Single-domain antibody designs against an excisionase-family DNA-binding domain

The target was an excisionase-family DNA-binding domain from Bacillota.

Target sequence: MIEDCRIYSAREIAKVLRVRLRTVYKMVEQNRIPYFRATENSQIRFAGWRIKQWITDDLMVNPKRKEPENESA

Starting nanobody, numbered sequentially along the chain: QVQLVESGGGSVQAGGSLRLSCAASGSTDSIYRMGWFRQAPGKEREGVAALHVVVDLTYYADSVKGRFTVSLDNAKNTVYLQMNSLKPEDTALYYCAADLLDDDTGDFGRGFDYWGQGTQVTVSA

Folding the sequences together gives this model.
Amino acid sequence: MIEDCRIYSAREIAKVLRVRLRTVYKMVEQNRIPYFRATENSQIRFAGWRIKQWITDDLMVNPKRKEPENESA
Amino acid sequence: QVQLVESGGGSVQAGGSLRLSCAASGSTDSIYRMGWFRQAPGKEREGVAALHVVVDLTYYADSVKGRFTVSLDNAKNTVYLQMNSLKPEDTALYYCAADLLDDDTGDFGRGFDYWGQGTQVTVSA
């Protein structure tokens, strides 16, 4: 279960989504999953409420839905 | 590799209830979301309700919130749509749909890949 106020690592998100860790990094690189960094040199992090929103938005969406806003924007 | 079979459709009067079932068979381990869509004659197909198979997250169209409930029985690989307080506007052919996760690419957000044949729901005034 994903908690709104919790910050997740890439490894934790991989377990939640049942994908490989490298797949999480691939989604980050392709700007397909919401993430953030505290500083430009820090590890990627995932806000629970953003991930829940992202999953829910995807539950009924057609292909080519808008990409999430991330630091790369 | 996934087959979906809907059941439970029928005719009811407004205010009535129906429960649709969708049994999934085949390579079901990769299913990450399942949903219900509907299409009335001459209208575009619209999403009704969906759920994520792994986490407890659901989605409902505004027109059905509070009246419809989607649920999953993992032991039977069956998704249900409980439809209460039915209205004539709910009359449509209802489809079950499933989407598979590619854990190598993480491909989310594509349309649903697998569809059932549909079950007719008719709500009379």

All structures and outcomes described here are computed predictions, not experimental measurements.

1. The first design carried F112->G in the binder's CDR3, where the phenylalanine had only grazed target L59 and M60. The prediction placed it below the running best, at this point the starting nanobody. No reliable binding pose emerged. Such light contacts hardly explain the loss, so the ring may have been supporting the loop itself.

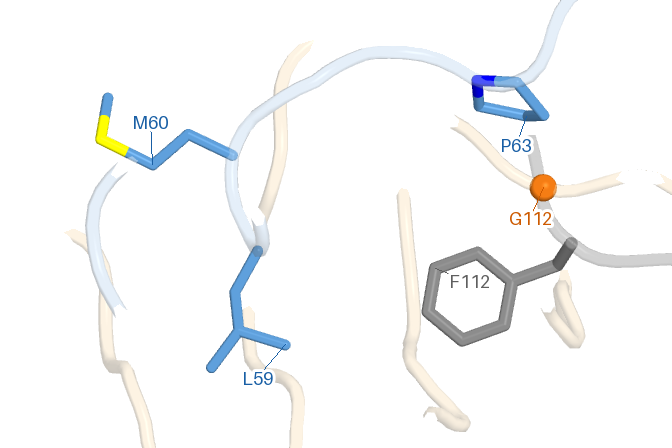
F112->G beside target L59, M60 and P63, with the old side chain gray, the new one orange and target residues blue. Each close-up shows one of several predicted models, with close polar atoms joined by dashes; only those that persist from model to model count as bonds in the text.

2. G106->D changed a CDR3 glycine whose backbone hydrogen-bonded to target R32. With this edit, binding was expected to be poorer. The complex could not be modelled with confidence. Although aspartate might seem a natural partner for arginine, the loop probably needed the small size or backbone freedom of glycine.

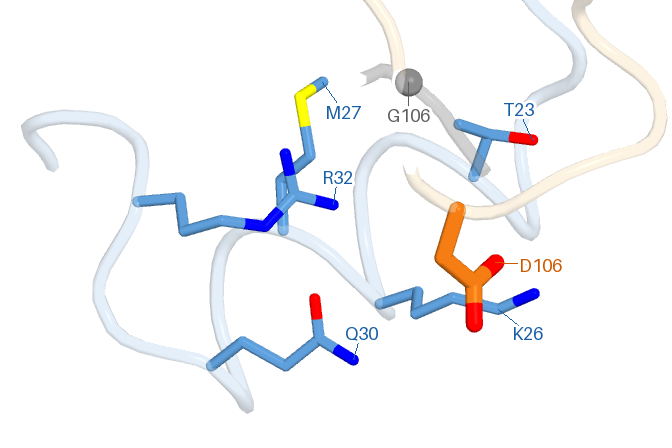
G106->D, overlaid on the earlier pose, near target K26, M27 and R32.

3. R33->K, V54->N and F112->Y came together. In CDR1, R33 had hydrogen-bonded to the backbone of target D58 and L59; in CDR2, V54 had rested against target R18; and F112 had brushed L59 and M60. This binder was predicted to grip the target better and became the running best. K33 formed a salt bridge with D58 and kept the bond to its backbone, N54 hydrogen-bonded to R18, and Y112 bonded to the L59 backbone. Framework residues F37 and W115 also reached target P63. The added polar pairings plausibly helped, but no single edit could be credited.

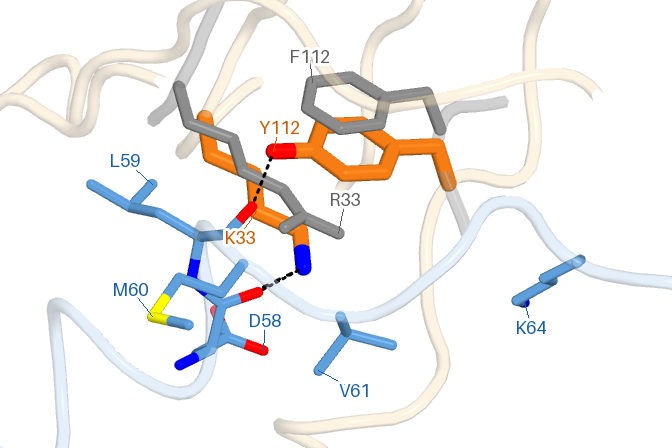
R33->K and F112->Y with target D58, L59 and M60.

4. A50->W enlarged a CDR2 residue that sat against L59 on a target helix. With tryptophan in place, predicted binding fell sharply. W50 touched both L59 and M60, and binder Y59 gained target T56, so the contacts did not account for the fall. The bulky ring may have crowded a space suited to alanine.

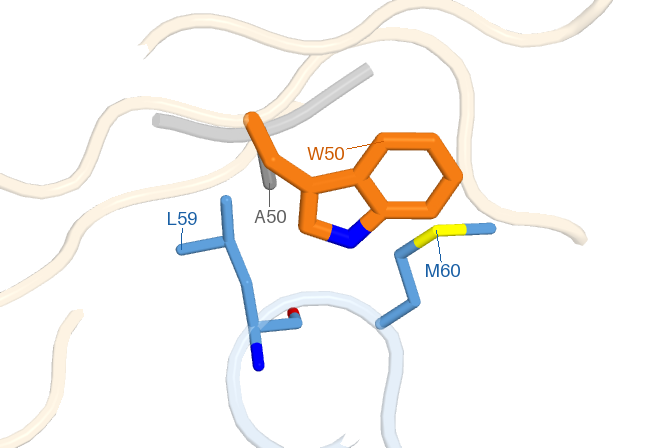
A50->W with target L59 and M60.

5. T105->S removed a methyl group from a CDR3 residue that had a backbone hydrogen bond with target R32. The variant was modelled as engaging the target about as strongly as the running best, and was not retained. Serine lost that bond and merely skimmed target K26, suggesting that neither the methyl nor the bond was essential.

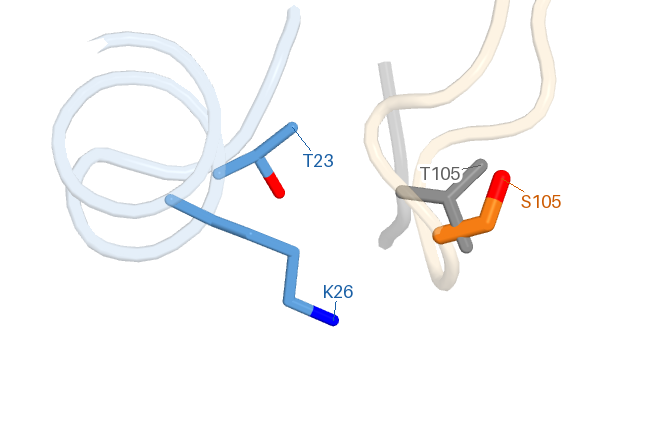
T105->S near target T23 and K26.

6. L57->I altered a CDR2 side chain lying against the helical target residues K52 and I55. The calculation put it level with the running best, which stayed unchanged. Isoleucine met the same two residues, so this patch apparently accepted either branching of a medium-sized hydrophobic side chain.

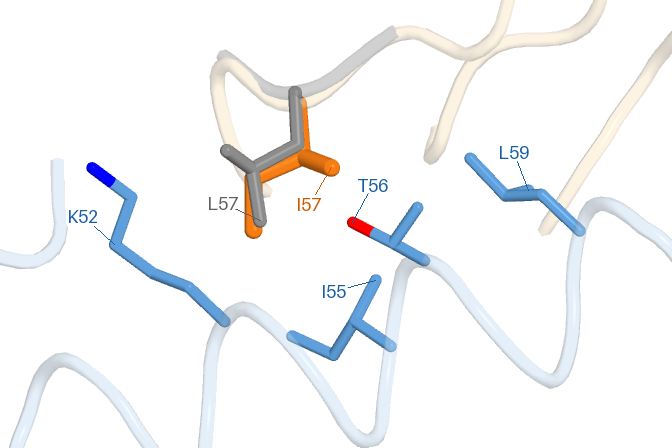
L57->I with target K52, I55, T56 and L59.

7. Y32->H, T105->I and R110->W were combined. Y32 in CDR1 had leaned on target D58 and hydrogen-bonded to it, T105 had bonded to R32, and R110 in CDR3 had lightly touched D58, V61, K64 and K66. Binding was predicted to be much poorer. H32 scarcely reached D58, I105 only brushed K26 and Q30, and W110 lay against R65 and K66. Since design 5 had tolerated losing the bond at 105, the missing tyrosine bond was a likelier cause, though it was not isolated.

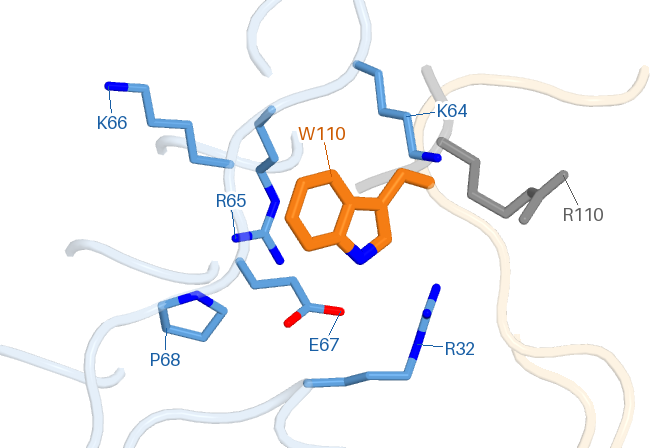
R110->W with target K64, R65 and K66.

8. The next edits were L51->P in CDR2, with D103->E and G111->K in CDR3. L51 had grazed target L59, D103 had contacted V19 and made a backbone hydrogen bond with T23, and G111 had skirted V61, N62 and K64. This binder gripped the target far worse in the prediction. E103 formed a salt bridge with R20 and P51 still grazed L59, but K111 found no stable partner. The pose shifted, losing the P63 contacts and the bond from T105 to R32. Proline or lysine may have distorted a loop, outweighing the new charge pair.

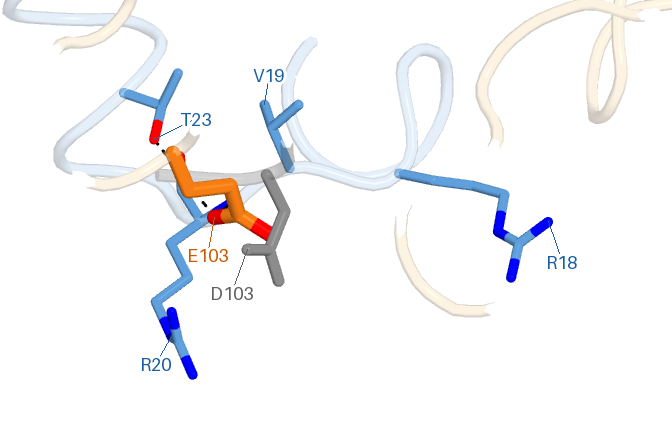
D103->E with target R18, V19, R20 and T23.

9. G109->F added a ring at a CDR3 position that had offered only a backbone hydrogen bond to target D58. With it in place, computed binding rose, and the design became the running best. F109 kept the bond and settled against target W54, D57, D58 and V61. Binder F108 also gained D58, and I31 made a backbone hydrogen bond with R18. The ring probably covered an unused surface beside the target's tryptophan without disturbing the backbone.

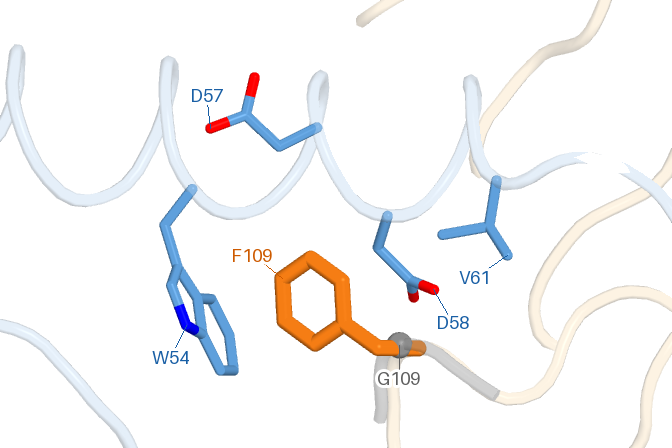
G109->F with target W54, D57, D58 and V61.

10. L101->D introduced a charge in CDR3 where leucine had nestled against R18 and V19 of a target loop. The variant was predicted to engage the target far less strongly than the running best. It yielded no trustworthy pose. Despite the nearby arginine, the site seemed to need a nonpolar side chain, since burying a carboxylate against valine is costly.

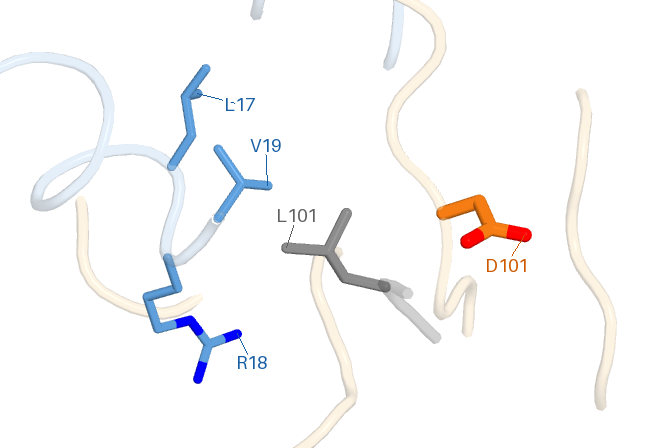
L101->D, overlaid on the earlier pose, near target L17, R18 and V19.

11. F109->L replaced the ring that spanned target W54, D57, D58 and V61. The prediction ranked it far below the running best. Leucine retained only W54 and D58 and lost the backbone bond. Binder Y32 also let go of D58, and I31 of R18, although D103 gained a hydrogen bond to T23 and F108 reached V19. Hydrophobicity alone appeared insufficient here; the broad, flat ring probably mattered.

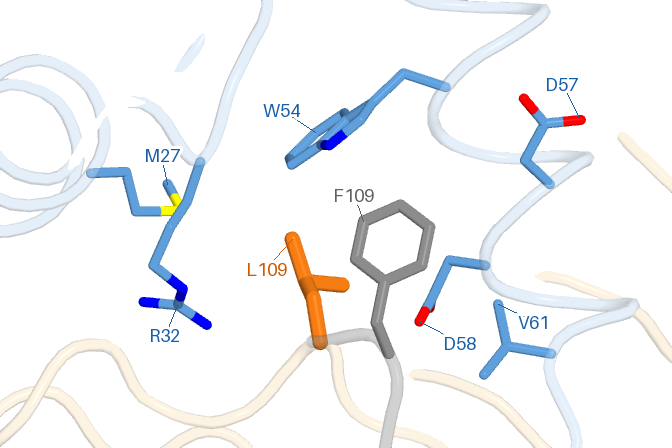
F109->L with target W54, D57, D58 and V61.

12. D103->G, F108->I and F109->L all fell in CDR3. D103 now held target R20 through a salt bridge and a backbone hydrogen bond, besides contacting V19 and T23. F108 lay among L17, M27, W54 and D58, with F109 alongside on W54. Binding was expected to be much poorer. G103 kept only the T23 bond, I108 hardly reached W54 and D58, and L109 again covered just those two. F109->L had been damaging alone, so the cost of the other edits remained uncertain.

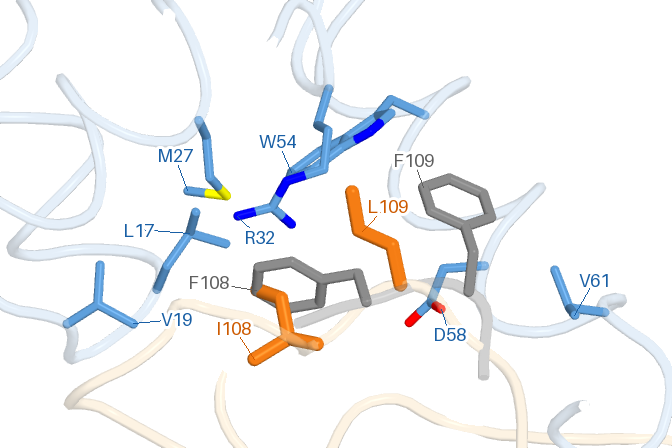
F108->I and F109->L with target L17, M27, W54 and D58.

13. D29->N, D103->H and D104->F removed three binder carboxylates. D29 in CDR1 had a backbone hydrogen bond with target R18, D103 paired with R20, and D104 formed salt bridges with R20 and R22 as well as backbone bonds with T23 and K26. The modelled grip on the target was far worse. No dependable pose was found. Losing the acidic partners of this basic stretch was a plausible cause, though the edits could not be separated.

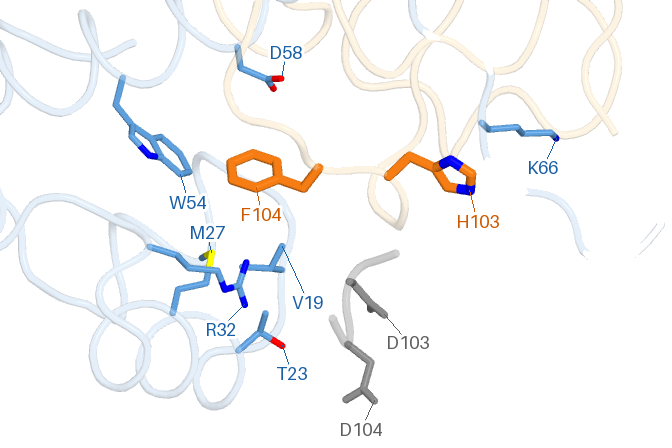
D103->H and D104->F, overlaid on the earlier pose, with target V19, T23, M27 and R32.

14. D29->T, L101->Y and F109->E altered the backbone partner of target R18, the leucine against R18 and V19, and the ring beside W54. With these in place, predicted binding fell steeply. The pose moved: T29 had no lasting contact, Y101 kept only V19, and E109 just grazed D58. Binder V55 gained target V16, but the I31 and D103 backbone bonds to R18 and R20 disappeared. Glutamate was probably ill-suited beside the acidic D57 and D58, although the other edits may have contributed.

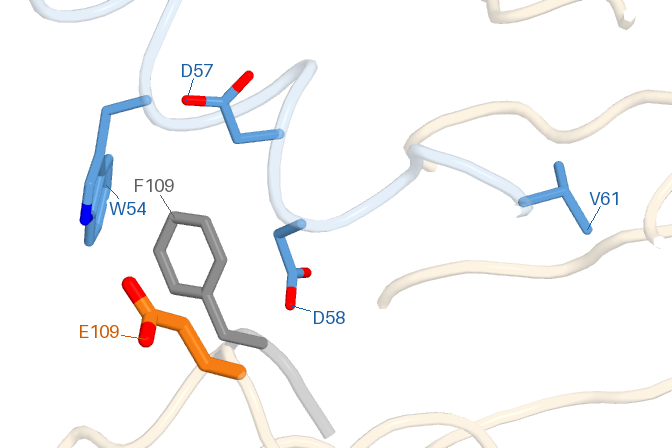
F109->E with target W54, D57, D58 and V61.

15. Y32->Q, N54->D and D103->G changed one residue in each binder loop, respectively contacting target D58, R18 and the stretch around R20. The variant was computed to engage the target much less strongly than the running best. It could not be placed reliably. Giving up the tyrosine and the R20 salt bridge together may have removed two anchors, and the effect of D54 was unresolved.

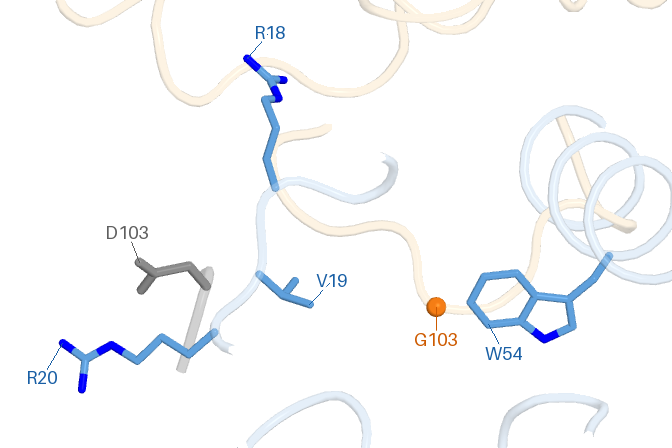
D103->G, overlaid on the earlier pose, near target R18, V19 and R20.

16. L57->I was combined with G106->R and F109->G. The original residues had met target K52 and I55, R32, and the W54 surface, respectively. The calculation placed this design far below the running best. I57 kept its contacts and added T56, R106 only brushed R32, and G109 retained just its backbone bond to D58. The D104 salt bridge to R20 was among further losses. As L57->I had been neutral alone, the likelier causes were removing the ring and replacing G106.

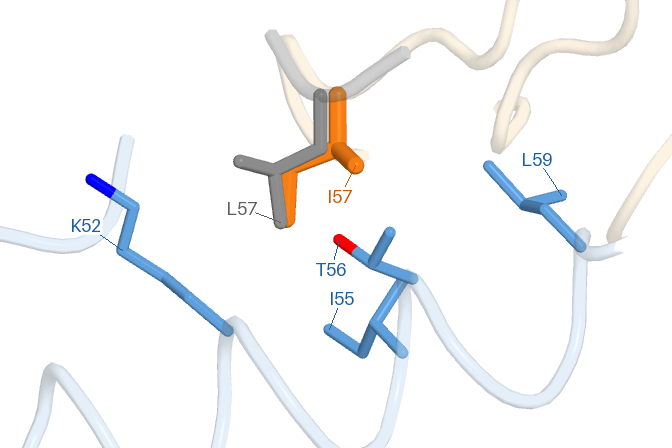
L57->I with target K52, I55, T56 and L59.

17. D29->E, Y59->F and F108->Y were chemically conservative edits. D29 had bonded to target R18, binder Y59 in CDR2 had rested on target L59 and M60, and F108 had sat among L17, M27, W54 and D58. Binding was predicted to be much poorer. F59 preserved its contacts, but E29 made no consistent ones, and I31 lost R18. Y108 instead lay against T23 and made a backbone bond with R32. Its hydroxyl may have been unwelcome in the largely nonpolar pocket, though this edit was not tested alone.

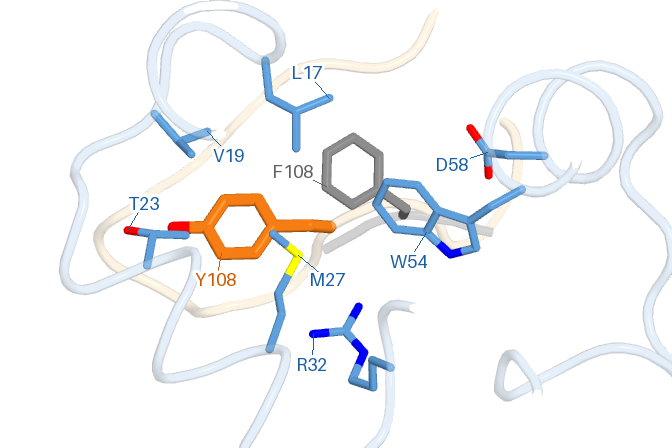
F108->Y with target L17, T23, M27, R32 and W54.

18. G106->A added a single methyl group to the CDR3 glycine bonded to target R32. This binder was predicted to grip the target far worse. No credible pose was obtained. Together with design 2, this suggested that the difficulty lay in having any side chain here, whether through crowding or a backbone turn that favors glycine.

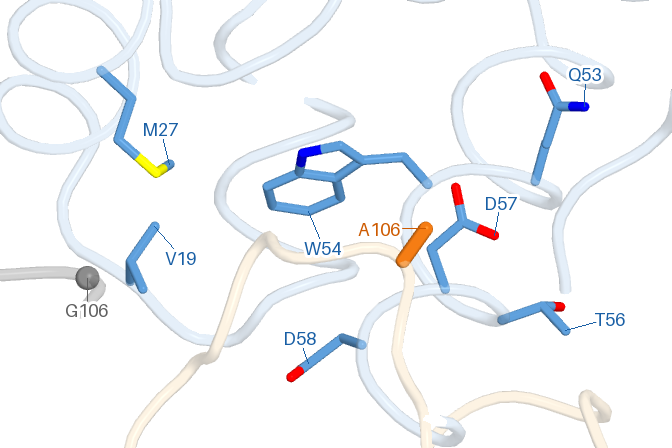
G106->A, overlaid on the earlier pose, with target M27, W54 and D58.

19. Y59->D, D104->F and G106->S replaced the binder's ring on target L59 and M60, its acidic partner for R20 and R22, and its glycine at R32. With these edits, computed binding fell markedly. The model settled on no reliable pose. Replacing G106 might have sufficed, but placing charge on a hydrophobic patch and removing salt bridges could also have contributed.

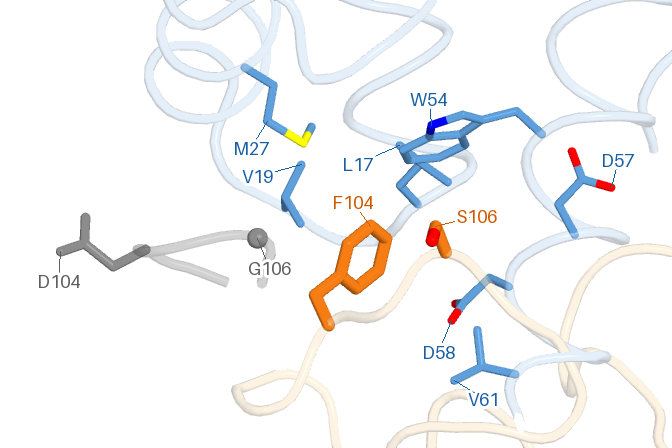
D104->F and G106->S, overlaid on the earlier pose, with target V19, M27, W54 and D58.

The best design overall was design 9, carrying R33->K, V54->N, F112->Y and G109->F. It was predicted to bind far better than the starting nanobody, with a confidently modelled interface.

Final sequence: QVQLVESGGGSVQAGGSLRLSCAASGSTDSIYKMGWFRQAPGKEREGVAALHVNVDLTYYADSVKGRFTVSLDNAKNTVYLQMNSLKPEDTALYYCAADLLDDDTGDFFRGYDYWGQGTQVTVSA

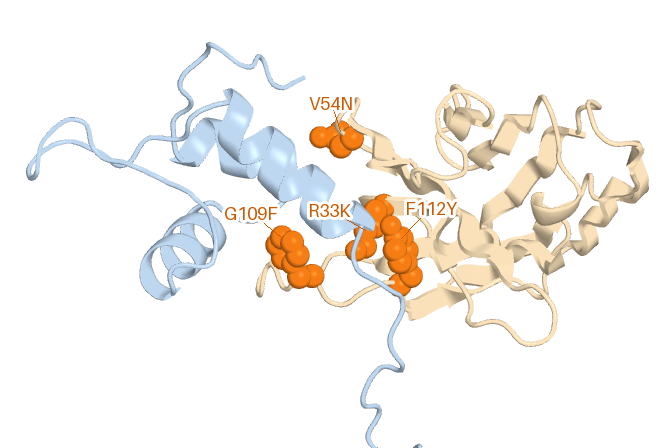
The final complex, with the target pale blue, the binder pale orange and side chains that differ from the start as orange spheres.

For this target, the predictions favor two CDR3 phenylalanines around target W54: F109 extending toward D57, D58 and V61, and F108 reaching L17 and M27. Target V19 suits the binder's nonpolar L101, while the basic R20 and R22 suit the acidic D103 and D104. Target D58 and the L59 backbone accept hydrogen bonds from binder Y32, K33 and Y112, with K33 also supplying a counter-charge. On the same target helix, K52 and I55 take leucine or isoleucine at binder position 57, and L59 and M60 lie against an aromatic ring at position 59. Binder position 105 tolerates serine or threonine.

Single edits argue most directly against any replacement of binder G106, a bulky residue at 50, an acidic one at 101, leucine in place of the ring at 109, and glycine at 112. Combined edits suggest, less firmly, that Y32, D103, D104 and F108 are also best left intact.